# A nanobody against NPr from Brenneria roseae

A histidine marked out this site on the phosphocarrier protein NPr from Brenneria roseae, the conserved residue that carries the phosphoryl group in this protein family. The binder was a nanobody, numbered here sequentially along its chain, not by an antibody scheme. However plausible, all the structures and binding effects described were computed, not measured.

Target sequence: MLKEKITVRNKNGLHARPATILAKLSRRYQSKIELVYKDKIIKVKGIVGILSAGISGGSTLEVVCDGDDEQDAMCEIKALFASGFGEE

Starting nanobody: QVQLQESGGGLVQAGGSLRLSCTTSGLNLDSSLLSWFRQAPGEEREFVGAIIVIVDFTDYADSVKGRFTISRDNAKNTFYLQMNSLKTEDTAVYYCAARKNVRTASPAQPFYWGQGTQVTVSS

Structure prediction before any mutation:
């Protein structure tokens, strides 16, 4: 199990486009991928939870990856967040 | 003033098909989260499926994958739940729901809900 704190850099936060990128990424890995935000555990596989959380730009959250491929999953997730999902 | 109204519920035999409609006003279907939920007696409301057209996203509960499909018709401001190969376990009140303006996470938009339509699958 890997846990890392991450800051959302893109101005519009985890709206439909980044949420879709994360959901599709989760489907490519066997690991369970969750976000912890404001004491809520959000399963990344389903987009409804991400969009309901209202995760704005500048927010901090914890990414949790747990499974056989957790290191690869965390590495890709960190790269996405670091690049702001290619958004300003 | 987002409004959603379900129609198309009813009684159907197991193995049959049914299409539910959700007529909407006050939202752009392509930039909205379009979703269906259901609630059986004595149970909590459960997710059935959702789409977001502008990002080509679909998701369905494992219990309905391959049997249920969500689509939309912009000209009619309506989105649909096509239910095939129905089982008695699919008996529930079905709700359409939408979250508008999914291009930004903040401020968080509420879910808007329909009133529900009963689907009863007899054996």
């Amino acid at each position: 199990m890997l846990k890392e704190k991450i800051t959302v850099r893109n101005k519009n936060g985890l709206h439909a486009r980044p949420a879709t990128i994360l959901a599709k990424l989760s489907r490519r890995y066997q690991s369970k991928i969750e976000l912890v935000y404001k004491d809520k555990i959000i399963k990344v596989k389903g987009i409804v939870g991400i969009l309901s959380a209202g995760i704005s730009g500048g927010s901090t959250l914890e990414v949790v990856c747990d499974g056989d491929d957790e290191q690869d999953a965390m590495c890709e997730i960190k790269a996405l967040f670091a690049s702001g999902f290619g958004e300003e | 003033q987002v409004q959603l109204q379900e129609s198309g519920g009813g009684l159907v035999q197991a193995g049959g098909s049914l299409r539910l409609s959700c007529t909407t006003s006050g939202l752009n279907l392509d930039s909205s989260l379009l979703s269906w939920f259901r609630q059986a007696p004595g149970e909590e409301r459960e997710f059935v499926g959702a789409i977001i057209v502008i990002v080509d996203f679909t998701d369905y509960a494992d219990s309905v994958k391959g049997r249920f499909t969500i689509s939309r018709d912009n000209a009619k401001n309506t989105f649909y739940l096509q239910m095939n190969s129905l089982k008695t376990e699919d008996t529930a009140v079905y709700y359409c729901a939408a979250r508008k303006n999914v291009r930004t996470a903040s401020p968080a938009q509420p879910f808007y809900w329909g009133q529900g339509t009963q689907v009863t699958v007899s054996s």

The histidine, H15, lay in a target loop running from N12. Beside it were two helical stretches, A16 to R27 and I47 to S52. In the starting model, the binder's CDR2 lay along the first, while CDR3 followed the loop and reached the second. Each design was built on the best so far, the incumbent, and compared with it. All substitutions were in the binder.

## The rim: R27 and the histidine loop

Design 1 combined L33Y, D59N and T104H, which were predicted to be severely detrimental to binding. Binder L33 in CDR1 had grazed target I47, V48 and L51, D59 had formed a salt bridge with target R27, and T104 had rested against target N12. The variant could not be placed reliably, and no single substitution could be blamed. The starting design stayed.

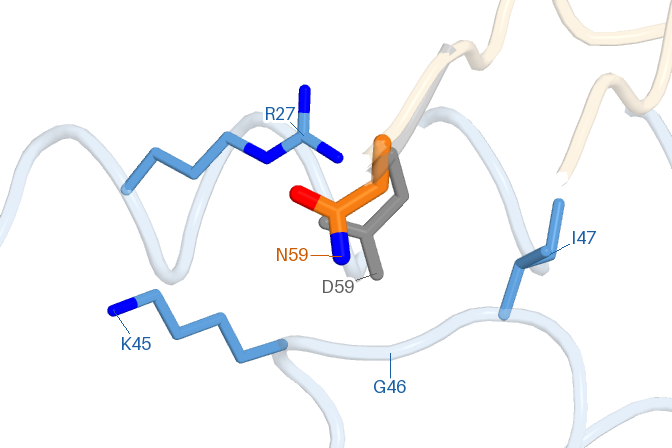
D59N, overlaid on the earlier pose near target R27, K45, G46 and I47, with the old side chain gray, the new one orange and target residues blue. Throughout, dashed lines are the polar contacts of just the one model drawn; the text follows the consensus of the predictions, so the two can differ.

Following R103S, design 2 was predicted to bind more weakly and was set aside. Binder R103 had hydrogen-bonded to target H15 through its backbone, and the serine variant had no dependable pose. Serine offers the same backbone groups, so that contact did not explain the loss.

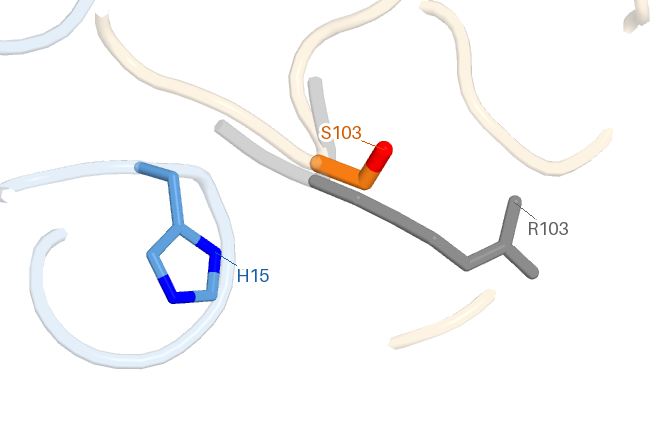
R103S beside target H15.

## The two helices

With R99L, design 3 was expected to bind far more avidly, and it became the incumbent. In CDR3, arginine had touched and hydrogen-bonded to target S52. Leucine gave up the bond but lay against both L51 and S52, suggesting that this spot valued a nonpolar fit over a polar link. In CDR2, F57 gained contact with target R27, while V55 left T20 and T58 lost its backbone bond to R27.

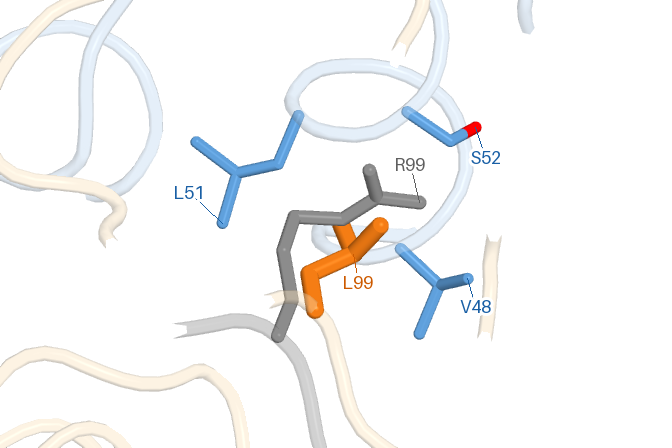
R99L with target V48, L51 and S52.

For design 4, the model estimated that V55E boosted binding. Valine in CDR2 had sat against target A16 and R17. Glutamate kept both contacts and added a salt bridge to R17, the likely source of the gain. Binder T58 also recovered its bond to R27, and T104 formed one to N12. E55 was carried forward.

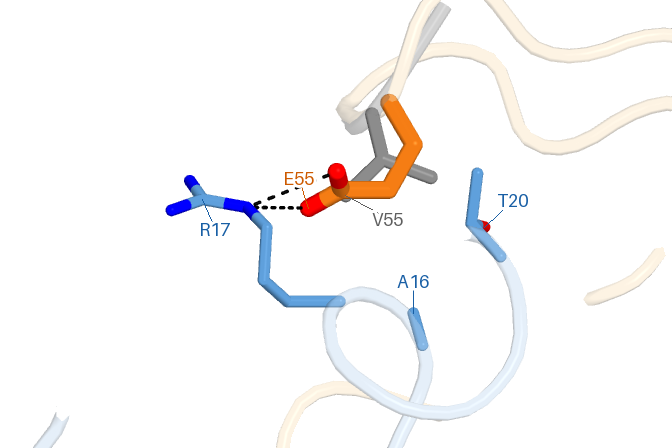
V55E with target A16, R17 and T20.

Design 5 introduced F57Y, and the computed verdict was an impaired binder. Phenylalanine had spread across target T20, A23, K24, R27 and I47. Tyrosine hydrogen-bonded to R27 but no longer leaned on it or on K24. Binder F37 also lost target V48, and T104 its bond to N12. In this background the new bond apparently did not repay the losses, so F57 stayed.

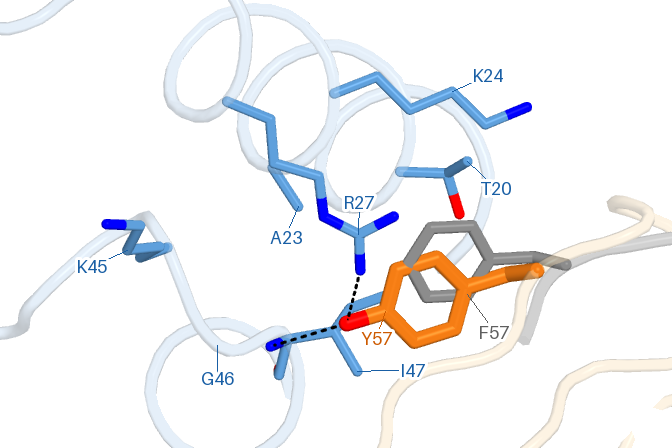
F57Y among target T20, A23, K24, R27 and I47.

## The hydrophobic patch: I47, V48 and L51

In design 6, L99Q sent predicted binding sharply downward. Where leucine had covered target L51 and S52, glutamine only brushed L51. Binder L33 shifted from V48 and L51 to I47, I52 lost A16, and E55 gained a backbone bond to K24. A polar amide seemed a poor partner for this greasy surface, and leucine was retained.

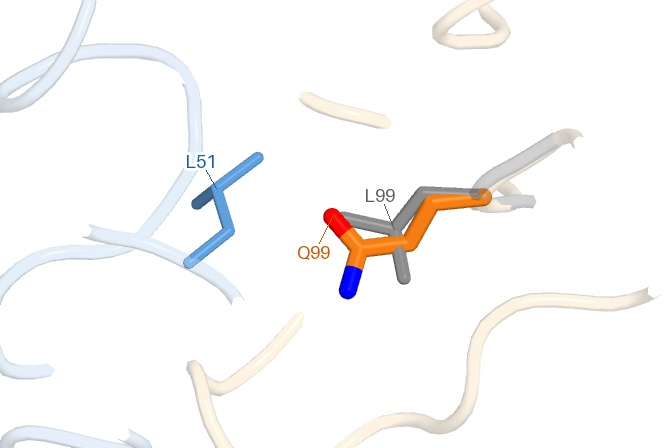
L99Q near target L51, with the old binder laid onto the new pose.

Design 7 carried L99Y, which was predicted to be strongly detrimental. Tyrosine reached target L51 but not S52. The disturbance extended to CDR2, where binder I52 lost A16 and I47, and F57 lost R27. The large, hydroxyl-tipped ring may have prevented the nanobody from seating fully. The incumbent stood.

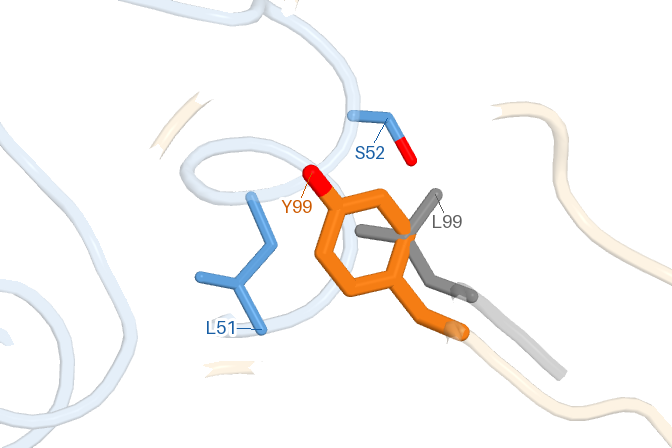
L99Y with target L51 and S52.

Following I52F, design 8 bound far more weakly in the model and was dropped. Binder I52 had bridged the helices by touching target A16 and I47, whereas phenylalanine touched A16 and T20. Binder L33 lost V48, E55 lost A16, and V102 lost its backbone bond to A16. The ring was probably too bulky for the space.

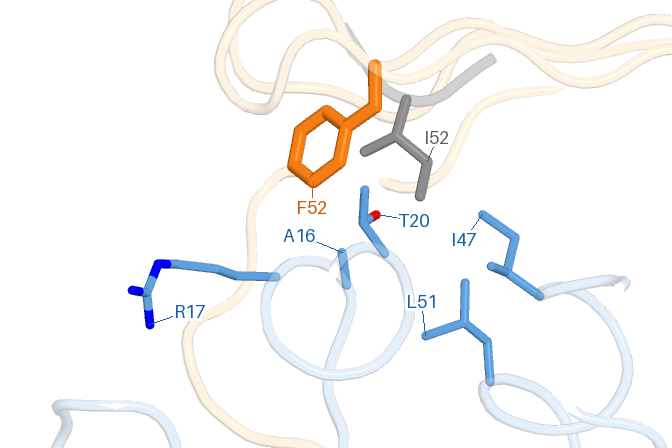
I52F among target A16, R17, T20, I47 and L51.

With F111L, design 9 was expected to bind about as before. Both side chains rested on target V48, suggesting that this CDR3 contact did not need an aromatic ring. Binder L33 picked up I47, and T104 lost its hydrogen bond to N12. With no clear gain, F111 remained.

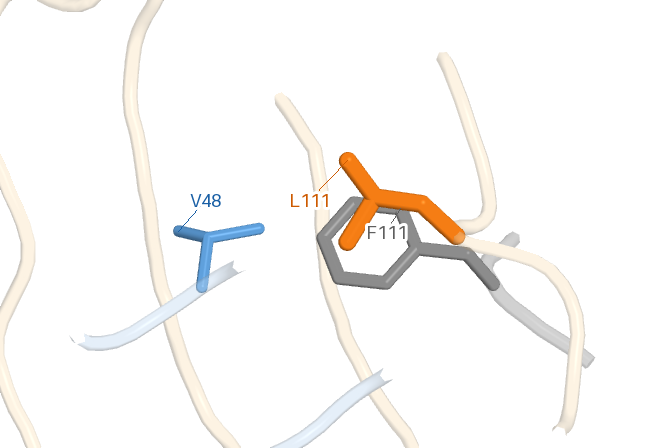
F111L beside target V48.

## The flanking loops: G54, K45 and G46

The model estimated that S106R, in design 10, improved binding. Serine and arginine alike only skimmed target G54, and the one change elsewhere was the loss of binder T104's hydrogen bond to N12. The contacts offered no explanation, but this design became the incumbent.

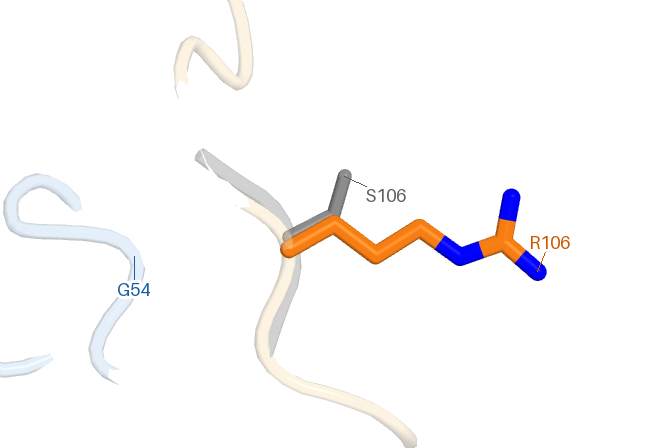
S106R near target G54.

Design 11 brought together D59Q, T104V and F111M, and was judged an improved binder by prediction. Binder position 59 traded its salt bridge with target R27 for hydrogen bonds to the backbone of K45 and I47, plus contact with I47. V104 met N12 as threonine had, while M111 made only glancing contact with V48. Binder L33 gained I47, and T58 lost its bond to R27.

Glutamine's longer, neutral side chain plausibly suited the exposed target backbone, but the gain could be credited only to the set. All three substitutions were carried forward.

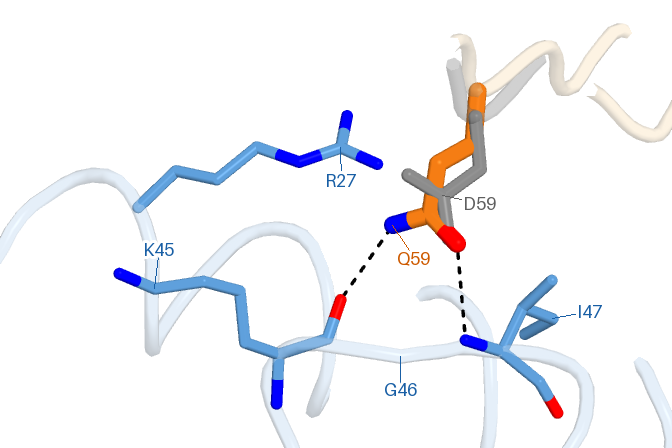
D59Q with target R27, K45, G46 and I47.

With Q59Y in design 12, predicted binding fell steeply. Tyrosine lay against target R27, K45 and G46 but made neither of glutamine's backbone bonds and lost I47. Binder L33 and I52 also lost I47, and F57 lost K24, although T58 regained its bond to R27. The ring appeared to loosen the grip around I47, and Q59 was kept.

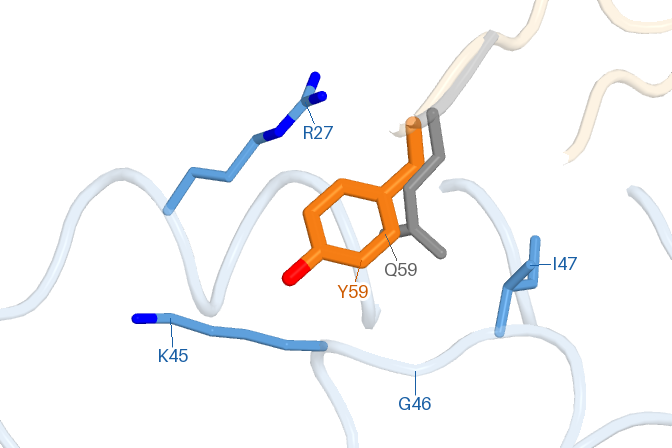
Q59Y with target R27, K45, G46 and I47.

Design 13 combined I54P, R106Y and M111E, which were predicted to be highly detrimental. Binder I54 had made no consistent target contact, while R106 and M111 had just grazed G54 and V48, respectively. No trustworthy pose emerged for the variant. Proline might have distorted CDR2, or glutamate might have been unwelcome beside the nonpolar V48, but these effects were not separated. None was adopted.

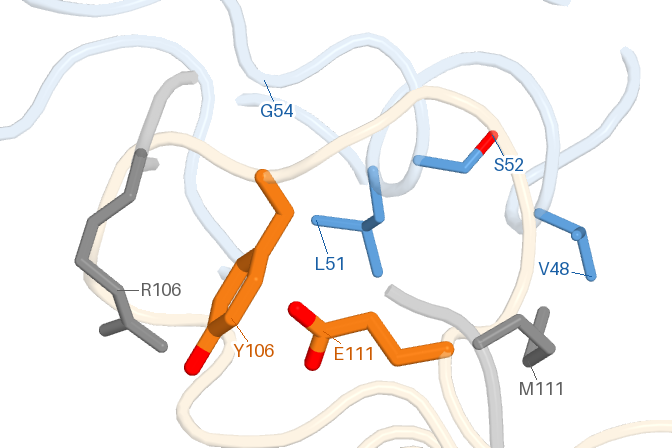
R106Y and M111E, overlaid on the earlier pose near target V48, L51, S52 and G54.

## Across the helical face

Following L99F, design 14 was predicted to bind more weakly. Phenylalanine touched target L51 and S52 just as leucine had, and binder M111 settled against V48, so lost contacts did not account for the decline. Taken with the arginine, glutamine and tyrosine results, it suggested that position 99 needed leucine's size and shape as well as its nonpolar character. L99 stayed.

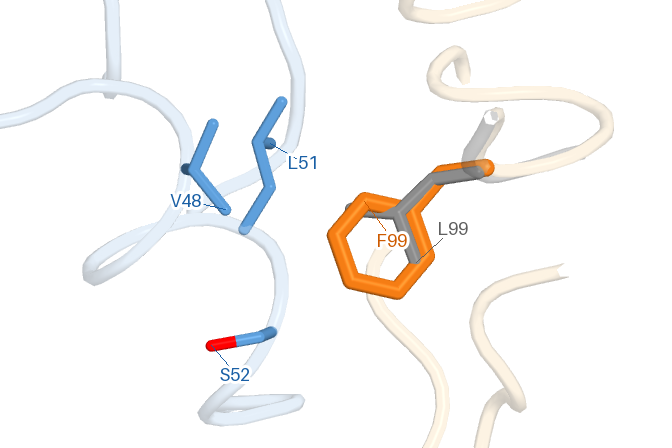
L99F with target V48, L51 and S52.

With R106N, design 15 was expected to bind much as the incumbent did, and did not replace it. Asparagine, like arginine, was only marginally in contact with target G54. Binder A105 gained G54, while L99 lost S52. Since a neutral residue served as well, the earlier benefit of S106R probably did not depend on positive charge.

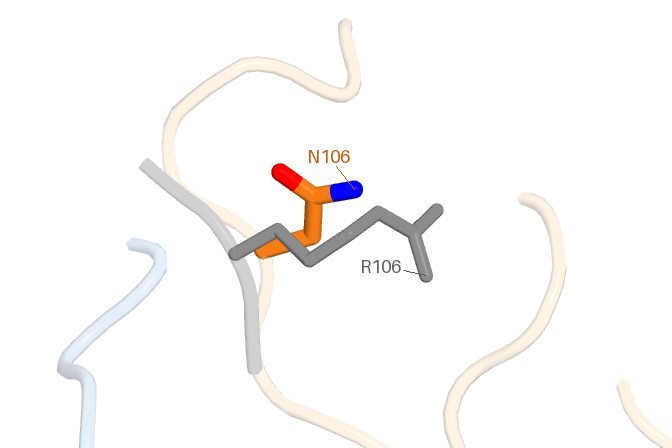
R106N, with no target residue close enough to be drawn.

Design 16 applied F57Y to the newer incumbent, and the model estimated essentially no change in binding. Tyrosine kept target T20, K24 and I47 but lost A23 and made no bond to R27, while binder L33 lost I47. The penalty seen in design 5 thus appeared to depend on the surrounding sequence. Tyrosine helped in neither setting, and F57 remained.

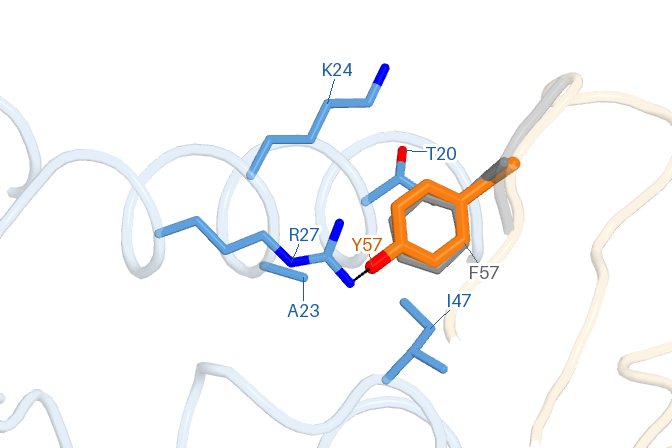
F57Y among target T20, A23, K24, R27 and I47.

## CDR3 along N12 to A16

Design 17 carried V102R, and the computed verdict was a badly impaired binder. Valine had nestled against target A16 and L51 while forming a backbone-to-backbone hydrogen bond with A16. Arginine held no stable target contact. Binder Q59 also stopped leaning on I47, though T58 regained its bond to R27. A long, charged side chain probably could not fit this nonpolar niche, and V102 was kept.

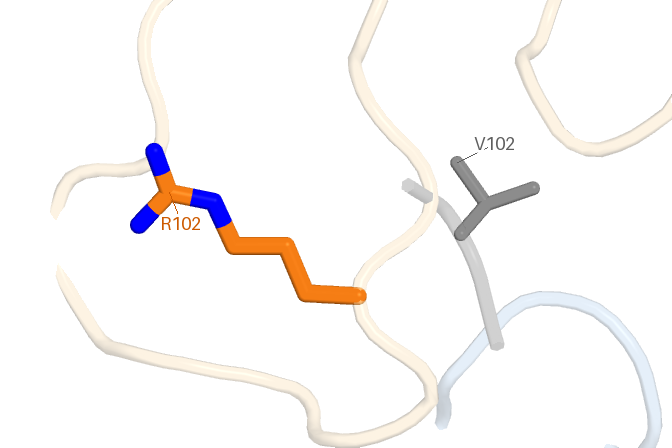
V102R, with the old binder laid onto the new pose and no target residue close enough to be drawn.

In design 18, V104G moved predicted binding downward. Valine had rested on target N12, whereas glycine only brushed N12 and H15. Binder R103 and A105 lost their backbone bonds to H15 and N12, and Q59 lost its nonpolar contact with I47. A105 newly touched N12 and R106 bonded to the L51 backbone, evidently without compensating. Glycine's flexibility may have let the loop slip, and V104 was retained.

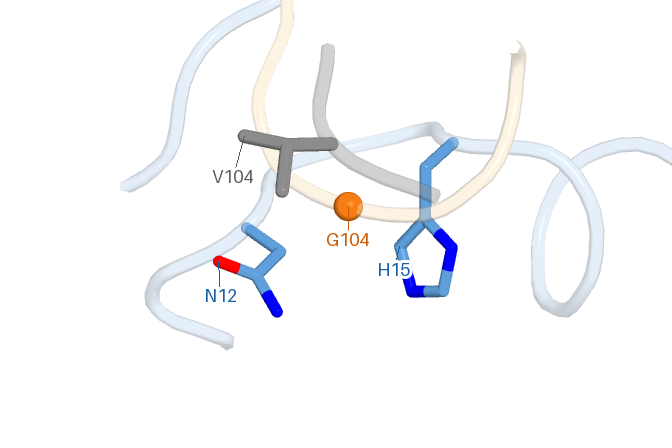
V104G with target N12 and H15.

## The whole interface

The best overall was design 11, carrying V55E, D59Q, R99L, T104V, S106R and F111M. It was predicted to bind far better than the starting nanobody, with a confidently modelled interface.

Final nanobody: QVQLQESGGGLVQAGGSLRLSCTTSGLNLDSSLLSWFRQAPGEEREFVGAIIVIEDFTQYADSVKGRFTISRDNAKNTFYLQMNSLKTEDTAVYYCAALKNVRVARPAQPMYWGQGTQVTVSS

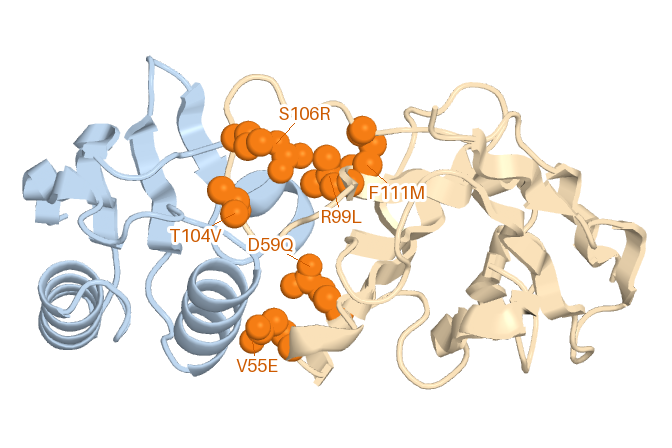
The final complex, with the target pale blue, the binder pale orange and side chains that differ from the start as orange spheres.

## What the target wanted

The predictions favored well-fitted nonpolar side chains over target A16, I47, V48 and L51. Binder L99, I52 and V102 were central, with L33 and framework F37 and F47 completing the cover. F57 supplied a flat ring over target T20, A23 and K24.

Polar groups were favored where they had specific partners: binder E55 opposite target R17, and Q59 at the backbone of K45 and I47. The starting salt bridge to R27 was dispensable in that final combination. Along the histidine loop, binder V102, R103 and A105 bonded through their backbones to target A16, H15 and N12, so preserving the shape of CDR3 seemed important. Positions 106 and 111 allowed more choice, with arginine or asparagine at the former and a nonpolar residue at the latter.

The predictions argued against polar or aromatic replacements for L99, bulky rings at 52 and 59, serine at 103, glycine at 104, and a long, charged side chain at 102.